Engineer: The target is a thioesterase family protein from Nitriliruptor: MRPGPPRGDSTSIELTVTPDHAAHIVPGAPALCTAPALLQAAEGLARQLLTPHLEAGEVAAAVKVDVTIRSPLPVGTALTLTATVASVTHNQLVCEVLARRDGAIAARGSVEHRVVDGRVYADEIAAVSPTVAG

The starting design is a 69-residue minibinder: GKMSKEEFAEAARKAFDENPGSKSAAFNKVLEIAKENGLQSEETVDEIFAESIAKDPDEIIKLLVEAAQ

The predicted pose of the binder on its target:
Amino acid sequence: MRPGPPRGDSTSIELTVTPDHAAHIVPGAPALCTAPALLQAAEGLARQLLTPHLEAGEVAAAVKVDVTIRSPLPVGTALTLTATVASVTHNQLVCEVLARRDGAIAARGSVEHRVVDGRVYADEIAAVSPTVAG
Amino acid sequence: GKMSKEEFAEAARKAFDENPGSKSAAFNKVLEIAKENGLQSEETVDEIFAESIAKDPDEIIKLLVEAAQ
């Protein structure tokens, strides 16, 4: 990426927790947003910042994603997720993601994407693929 | 006991050094330290983090120390 998104660039989405994002933890209580569902949303939002900066033939892979949920997020909870560029190089983007409910941070995350030339990455994939004929 | 501002700055710096790929992970550690020592509210730490995502760790640590009681 030359240039990548500048540090401080951000994007947001609004997300309402649905049953598809949730699991029951306490019998008789509402289902709660799962960490995997929030992690997937965070990765996708960070990718939205990255994608316009990919040069022709470049691809991106998430290589590290973390999420911390600080309070329960029941089905029906309205969240605003914001991804912000924390650091950027020609081949790496790190975004910090904040999930807010009513302005208060309910979850935090970090997403690291690696940017590589697609032909190079295709060769890497072929090298580790079990069906390669010699 | 109460942690000095200098001790808090050193602990915060260690948290960032141990978590170079995740400011969120570093801030989770800083939040634990601040709460255990009565130095800052969770809301104050969250506001600093949200406003400081694009800043270098040294700048973030200065803001955290300035906000400490």

Where does it sit?

Analyst: Across the target's strands, with the target's loop residues Arg7 and Arg70 also involved. Binder helix 2 and the loop before it meet a polar patch including target Asp66, Thr68, Glu96, Arg108 and Ser110. Helix 3 and the loop after it cover target Leu98 and Ile105 and pair acidic side chains with the arginines. All structures and outcomes here are computed, not measured.

Engineer: Do Glu42 to Met and Lys55 to Ile together leave binding better or worse?

Analyst: Worse, by prediction. Binder Glu42, in helix 3, forms a salt bridge with target Arg70, while the binder's loop residue Lys55 grazes target Arg7. The candidate has no reliable placement, so neither edit can be singled out. The starting design remains the template, the one each candidate is built on and compared with.

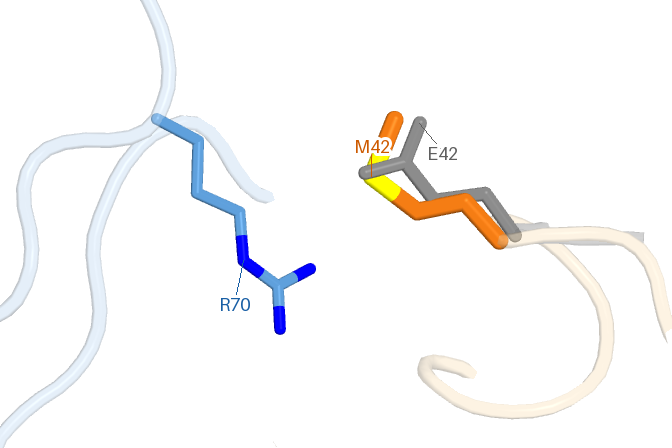
Glu42 to Met beside target Arg70, with the old side chain gray, the new one orange and target residues blue. Dashes in these pictures mark polar contacts in a single prediction; the text goes by what most predictions agree on, which may be fewer bonds.

Engineer: Would Ser24 to Asn help or hurt?

Analyst: It is predicted to help greatly. In helix 2, serine hydrogen-bonds to target Glu96 and the Gly109 backbone. Asparagine keeps a backbone bond to target Glu96 and bonds to target Asp66, Thr68 and Arg108. Its longer amide both donates and accepts hydrogen bonds, which probably suits this mixed patch. This candidate becomes the template.

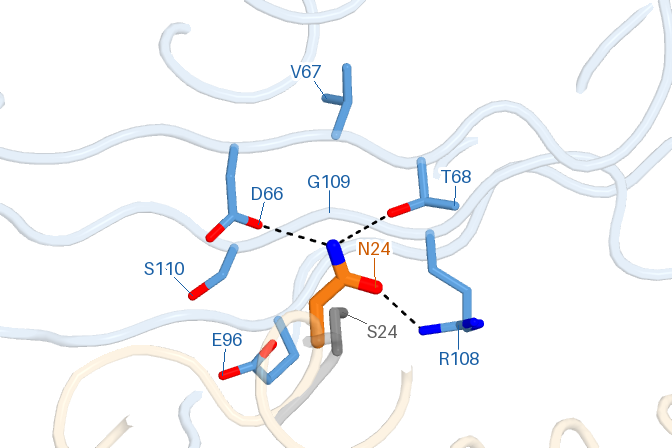
Ser24 to Asn among target Asp66, Thr68, Glu96, Arg108 and Gly109.

Engineer: Is binding diminished with Glu42 to Pro?

Analyst: No, predicted binding is about the same. Proline gives up the salt bridge and only brushes target Arg70, suggesting that this bridge is dispensable. The template keeps Glu42.

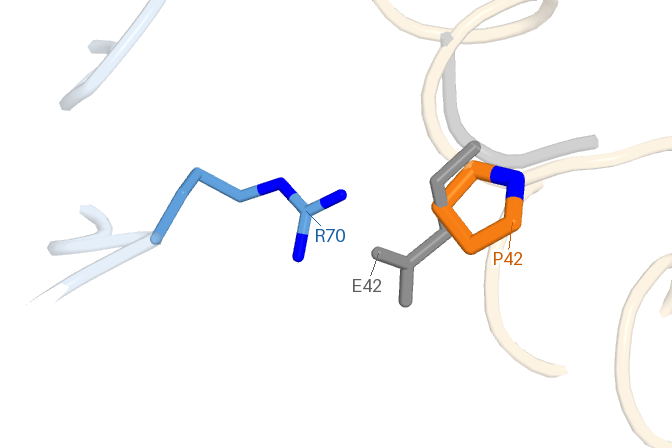
Glu42 to Pro beside target Arg70.

Engineer: Would you keep Ser22 to Gln or drop it?

Analyst: Drop it; modelled binding suffers badly. This loop serine hydrogen-bonds to target Asp66. Glutamine instead lies against target Lys64 and bonds to target Ser110, which loses its backbone bond with binder Gly21. The longer side chain may unsettle the loop's fit.

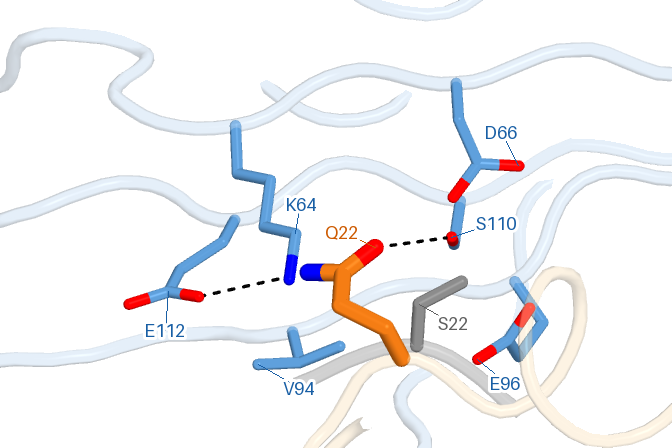
Ser22 to Gln near target Lys64, Asp66 and Ser110.

Engineer: Is binding better or worse with Lys23 to Asn plus Asn28 to Trp?

Analyst: Far worse, as computed. In the template's helix 2, Lys23 rests on target Glu96, though close to the like-charged target Arg7, and binder Asn28 hydrogen-bonds to target Thr68 and Arg108. The candidate cannot be placed with confidence. A bulky indole might disrupt the polar patch, but either edit could be responsible.

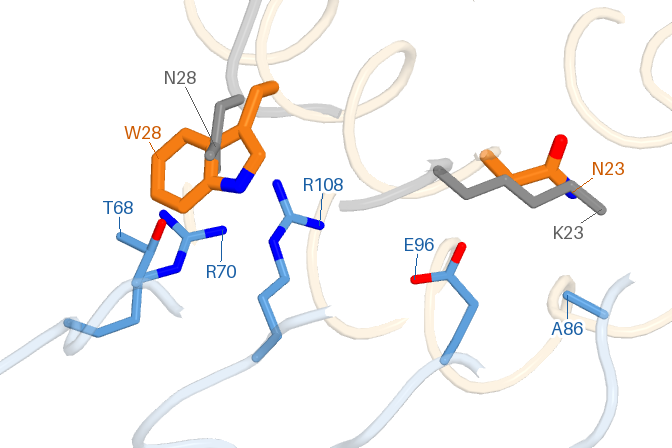
Lys23 to Asn and Asn28 to Trp with target Thr68, Arg70, Glu96 and Arg108.

Engineer: Would Gly21 to Asp with Leu31 to Asp help or hurt?

Analyst: Help, the prediction says. The binder's loop residue Gly21 has a backbone bond to target Ser110; aspartate there bonds to target Gln92 and touches target Glu112 despite their like charges. In helix 2, binder Leu31 hardly reaches target Arg70 and Arg108, whereas aspartate forms a salt bridge with Arg70. Binder Ala50 also settles on target Leu98, and binder Lys35 ends up near target Arg70. The bridge is a plausible benefit, but neither edit is isolated. Both enter the template.

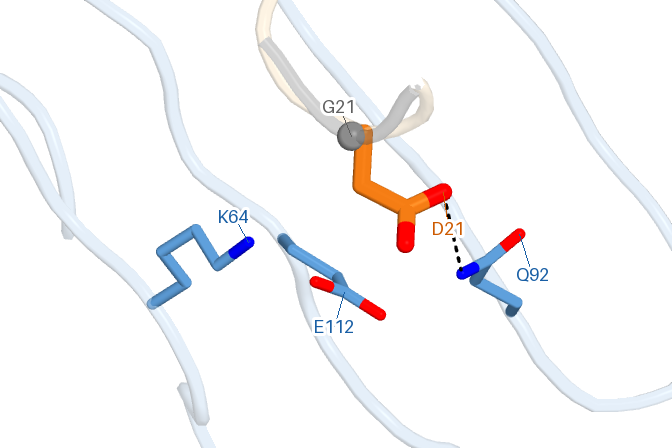
Gly21 to Asp near target Lys64, Gln92 and Glu112.

Engineer: Does Phe27 to Tyr diminish binding?

Analyst: Yes, it is predicted to be weaker. Either ring, on helix 2, only skims target Arg108. Binder Ala50 loses its contact with target Leu98, and binder Lys55 its backbone bond to target Arg7. The contacts don't explain how an added hydroxyl does that.

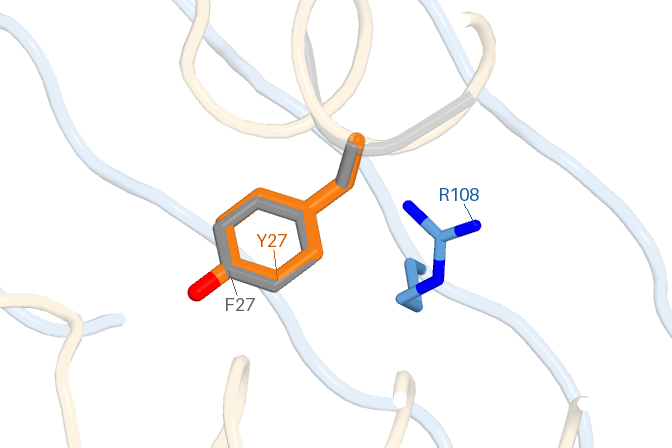
Phe27 to Tyr beside target Arg108.

Engineer: Keep or drop Glu42 to Lys?

Analyst: Either way; expected binding hardly shifts. Lysine cannot form the salt bridge, but still lies against target Arg70 and hydrogen-bonds to its backbone. Even a reversed charge seems tolerated here. The template is unchanged.

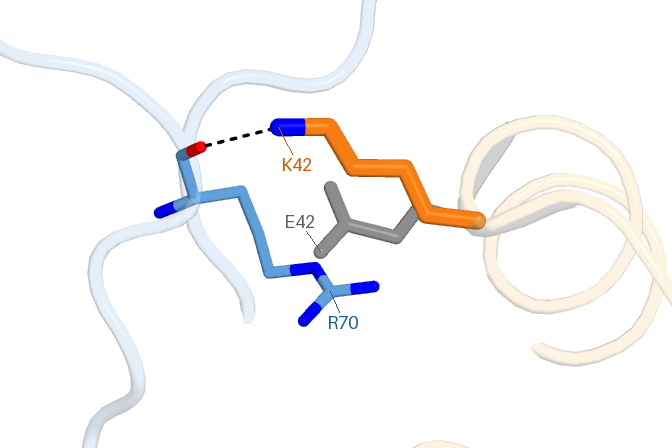
Glu42 to Lys beside target Arg70.

Engineer: Tell me whether Asn24 to Arg binds better or worse than the template.

Analyst: Far worse in the predictions. Asparagine links target Asp66, Thr68 and Arg108, while arginine yields no dependable bound arrangement. It is probably too long for the spot, and it would bring positive charge beside target Arg108.

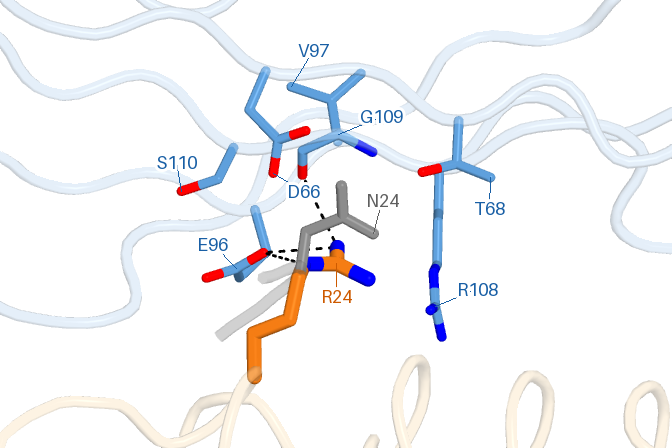
Asn24 to Arg among target Asp66, Thr68, Glu96 and Arg108.

Engineer: Does Asp46 to Phe help or hurt the interaction?

Analyst: It hurts the modelled interaction severely. From helix 3, aspartate forms salt bridges with target Arg70 and Arg108. Phenylalanine touches both, along with target Ile105 and Ala107, but offsets neither charge. Binder Asp31 switches from target Arg70 to Arg108, and binder Asn24 loses its backbone bond to the latter. Nonpolar contact apparently cannot replace the acid.

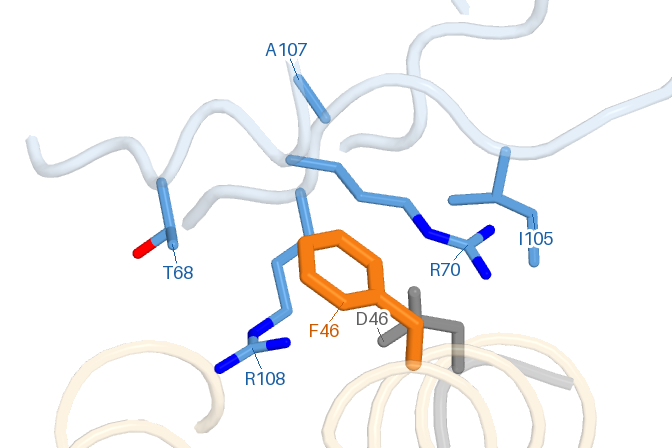
Asp46 to Phe with target Arg70, Ile105, Ala107 and Arg108.

Engineer: Is binding diminished in the Asn24 to Ser candidate?

Analyst: Yes, predicted binding falls sharply. Serine recovers its bonds to target Glu96 and Gly109 but lacks asparagine's side-chain bonds to target Asp66, Thr68 and Arg108. Binder Asp21 also lets go of target Gln92. New backbone bonds from binder Asp21 and Phe27 do not appear to compensate.

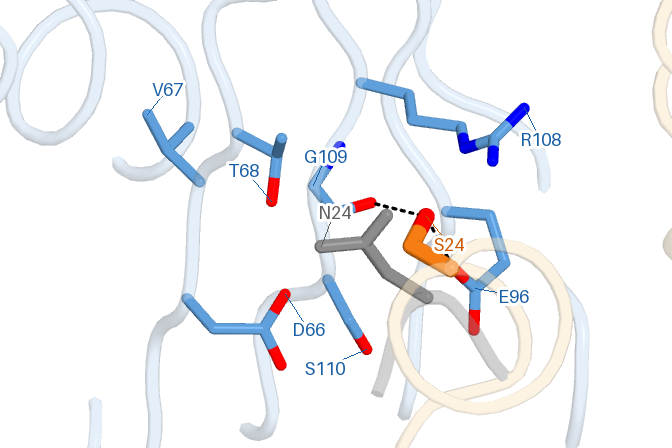
Asn24 to Ser among target Asp66, Thr68, Glu96, Arg108 and Gly109.

Engineer: Would you keep or drop Gln40 to Met?

Analyst: Keep it; computed binding improves. Neither residue at this loop position makes lasting contact with the target. Binder Asp46 gains packing against target Arg108, so the effect may be indirect, though the contacts don't establish how. Met40 joins the template.

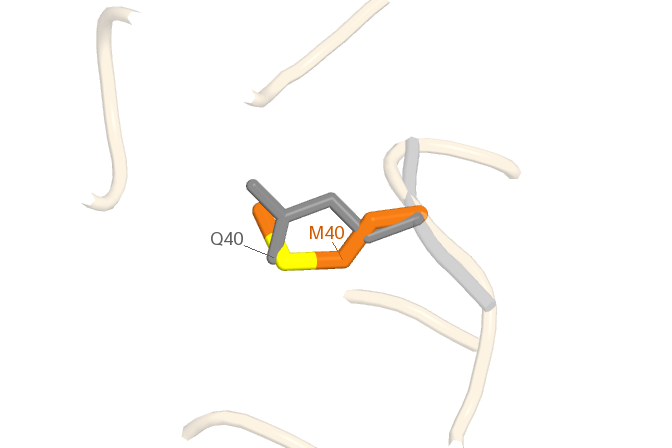
Gln40 to Met, with no target residue close enough to be drawn.

Engineer: Does Lys35 to Asn leave binding better or worse?

Analyst: Neither; predicted binding looks about equal. Lysine, in helix 2, sits near the positive target Arg70, and asparagine has no persistent target contact. Any repulsion removed is probably minor. The template keeps Lys35.

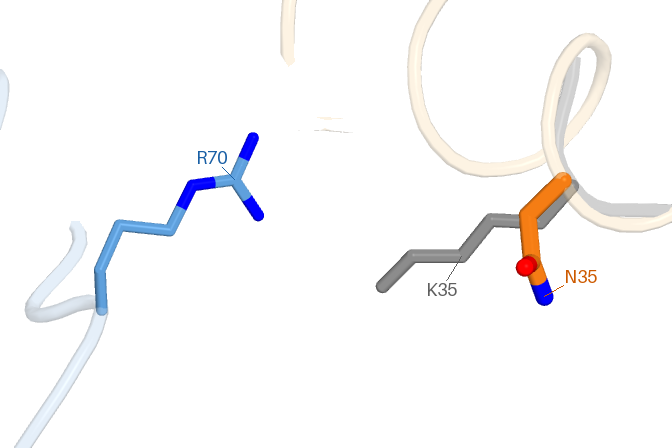
Lys35 to Asn near target Arg70.

Engineer: Would Ala50 to Pro help or hurt?

Analyst: It is expected to hurt. Alanine rests on target Leu98, and proline reaches target Ile105 as well, but binder Asp46 loses its packing against target Arg108. Proline lacks a backbone amide hydrogen and may distort this part of helix 3.

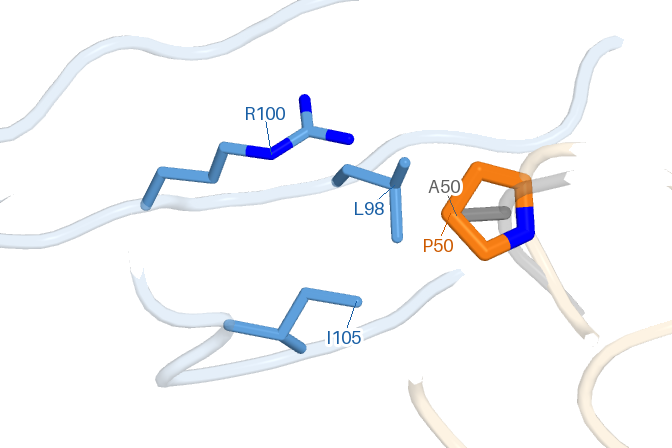
Ala50 to Pro near target Leu98, Arg100 and Ile105.

Engineer: Does Ala25 to Pro weaken binding?

Analyst: No, modelled binding holds about level. In helix 2, proline presses on target Asp66, which alanine only grazes. Binder Ser22 trades its bond to target Asp66 for bonds to target Glu112, while binder Asp21 and Asn28 lose some packing. These shifts may cancel, and the template keeps Ala25.

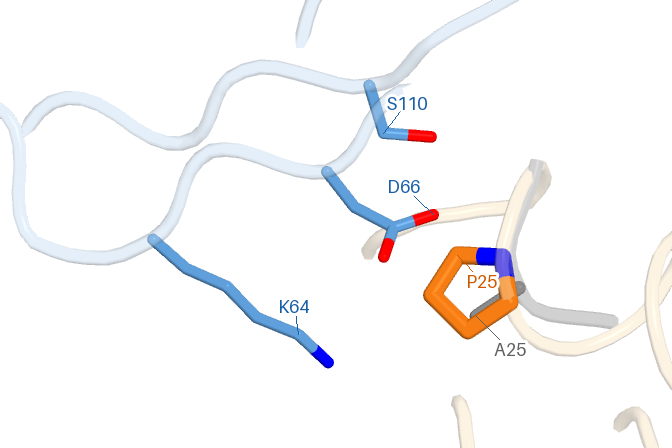
Ala25 to Pro near target Lys64, Asp66 and Ser110.

Engineer: Keep or drop Ser22 to Ile combined with Asn28 to Glu?

Analyst: Drop it; predicted binding suffers heavily. Isoleucine contacts target Lys64, Asp66 and Ser110 but cannot make serine's hydrogen bonds to Asp66 and Ser110. Glutamate keeps asparagine's bond to target Thr68 but not the one to target Arg108. Binder Asp21 also loses target Gln92 and Glu112. Lost polar contacts are a likely cause, with each edit's share unknown.

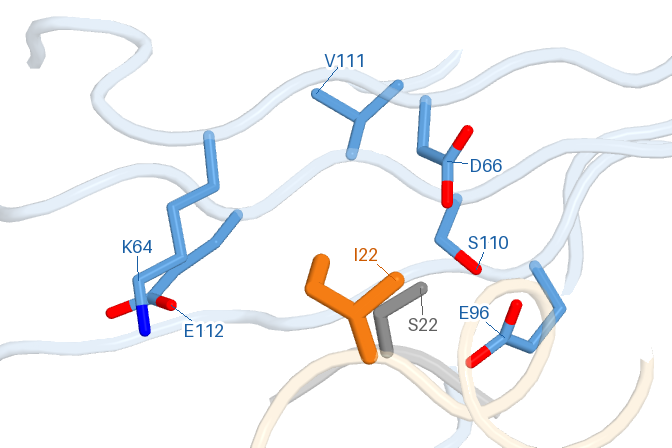
Ser22 to Ile near target Lys64, Asp66, Ser110 and Glu112.

Engineer: On the present template, is Glu42 to Pro better or worse?

Analyst: Neither; the prediction is about equal again. The salt bridge to target Arg70 goes, as does binder Asp46's packing on target Arg108. Position 42 lies early in helix 3, where proline is generally easier to accommodate. The template stays.

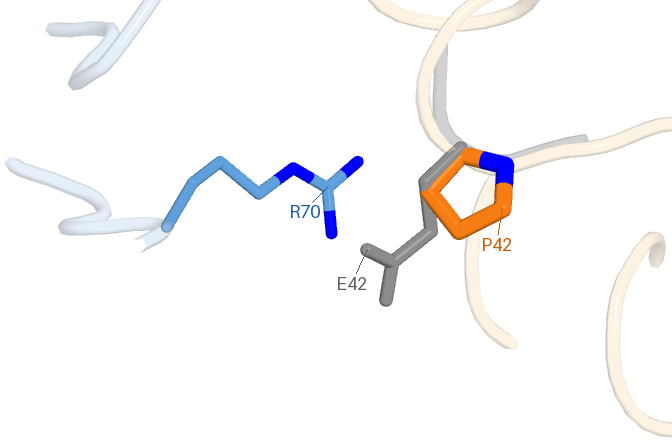
Glu42 to Pro beside target Arg70.

Engineer: With Met40 in the binder, would Asn24 to Ser help or hurt?

Analyst: Hurt, by a large predicted margin. Serine again bonds to target Glu96 and Gly109 in place of the wider network with target Asp66, Thr68 and Arg108. A new salt bridge from binder Asp31 to target Arg108 does not rescue it.

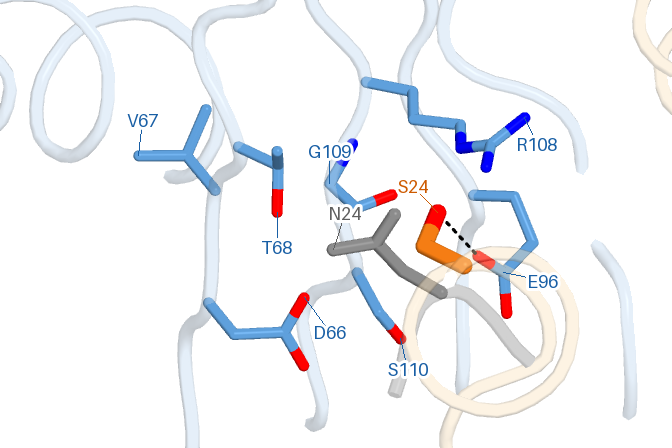
Asn24 to Ser with target Asp66, Thr68, Glu96, Arg108 and Gly109.

Engineer: Which design is best overall?

Analyst: The template carrying Gly21 to Asp, Ser24 to Asn, Leu31 to Asp and Gln40 to Met. It is predicted to bind far better than the start, with a confidently modelled interface. Its sequence is: GKMSKEEFAEAARKAFDENPDSKNAAFNKVDEIAKENGLMSEETVDEIFAESIAKDPDEIIKLLVEAAQ

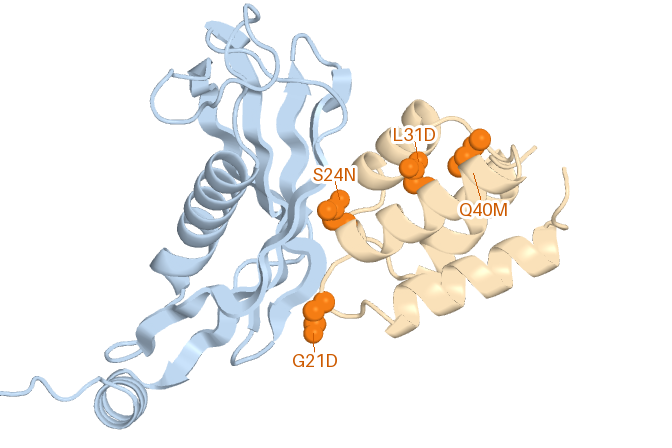
The whole final complex, with the target pale blue, the binder pale orange and side chains that differ from the start as orange spheres.

Engineer: What does this target want from a binder?

Analyst: The predictions favor compact polar side chains against its strands. The clearest case is binder Asn24, bonding to target Asp66, Thr68 and Arg108, where serine and arginine both fare far worse. They also favor a small hydrogen-bonding residue at binder position 22 and an acid at 46, paired with target Arg70 and Arg108. Binder Asn28 shares in the polar network, though it changes only alongside other edits. Binder Asp21 and Asp31 are favored as a pair, and Met40 for unclear reasons.

Binder Phe49, Ala50 and Ile53 supply nonpolar contact around target Leu98 and Ala86, and binder Asp56 pairs with target Arg7, though of these only position 50 is varied. The charges at binder positions 35 and 42 seem to matter little. On the binder, the predictions argue against longer side chains at 22, an aromatic replacing the acid at 46, tyrosine at 27 and proline at 50, even though proline is tolerated at 25 and 42.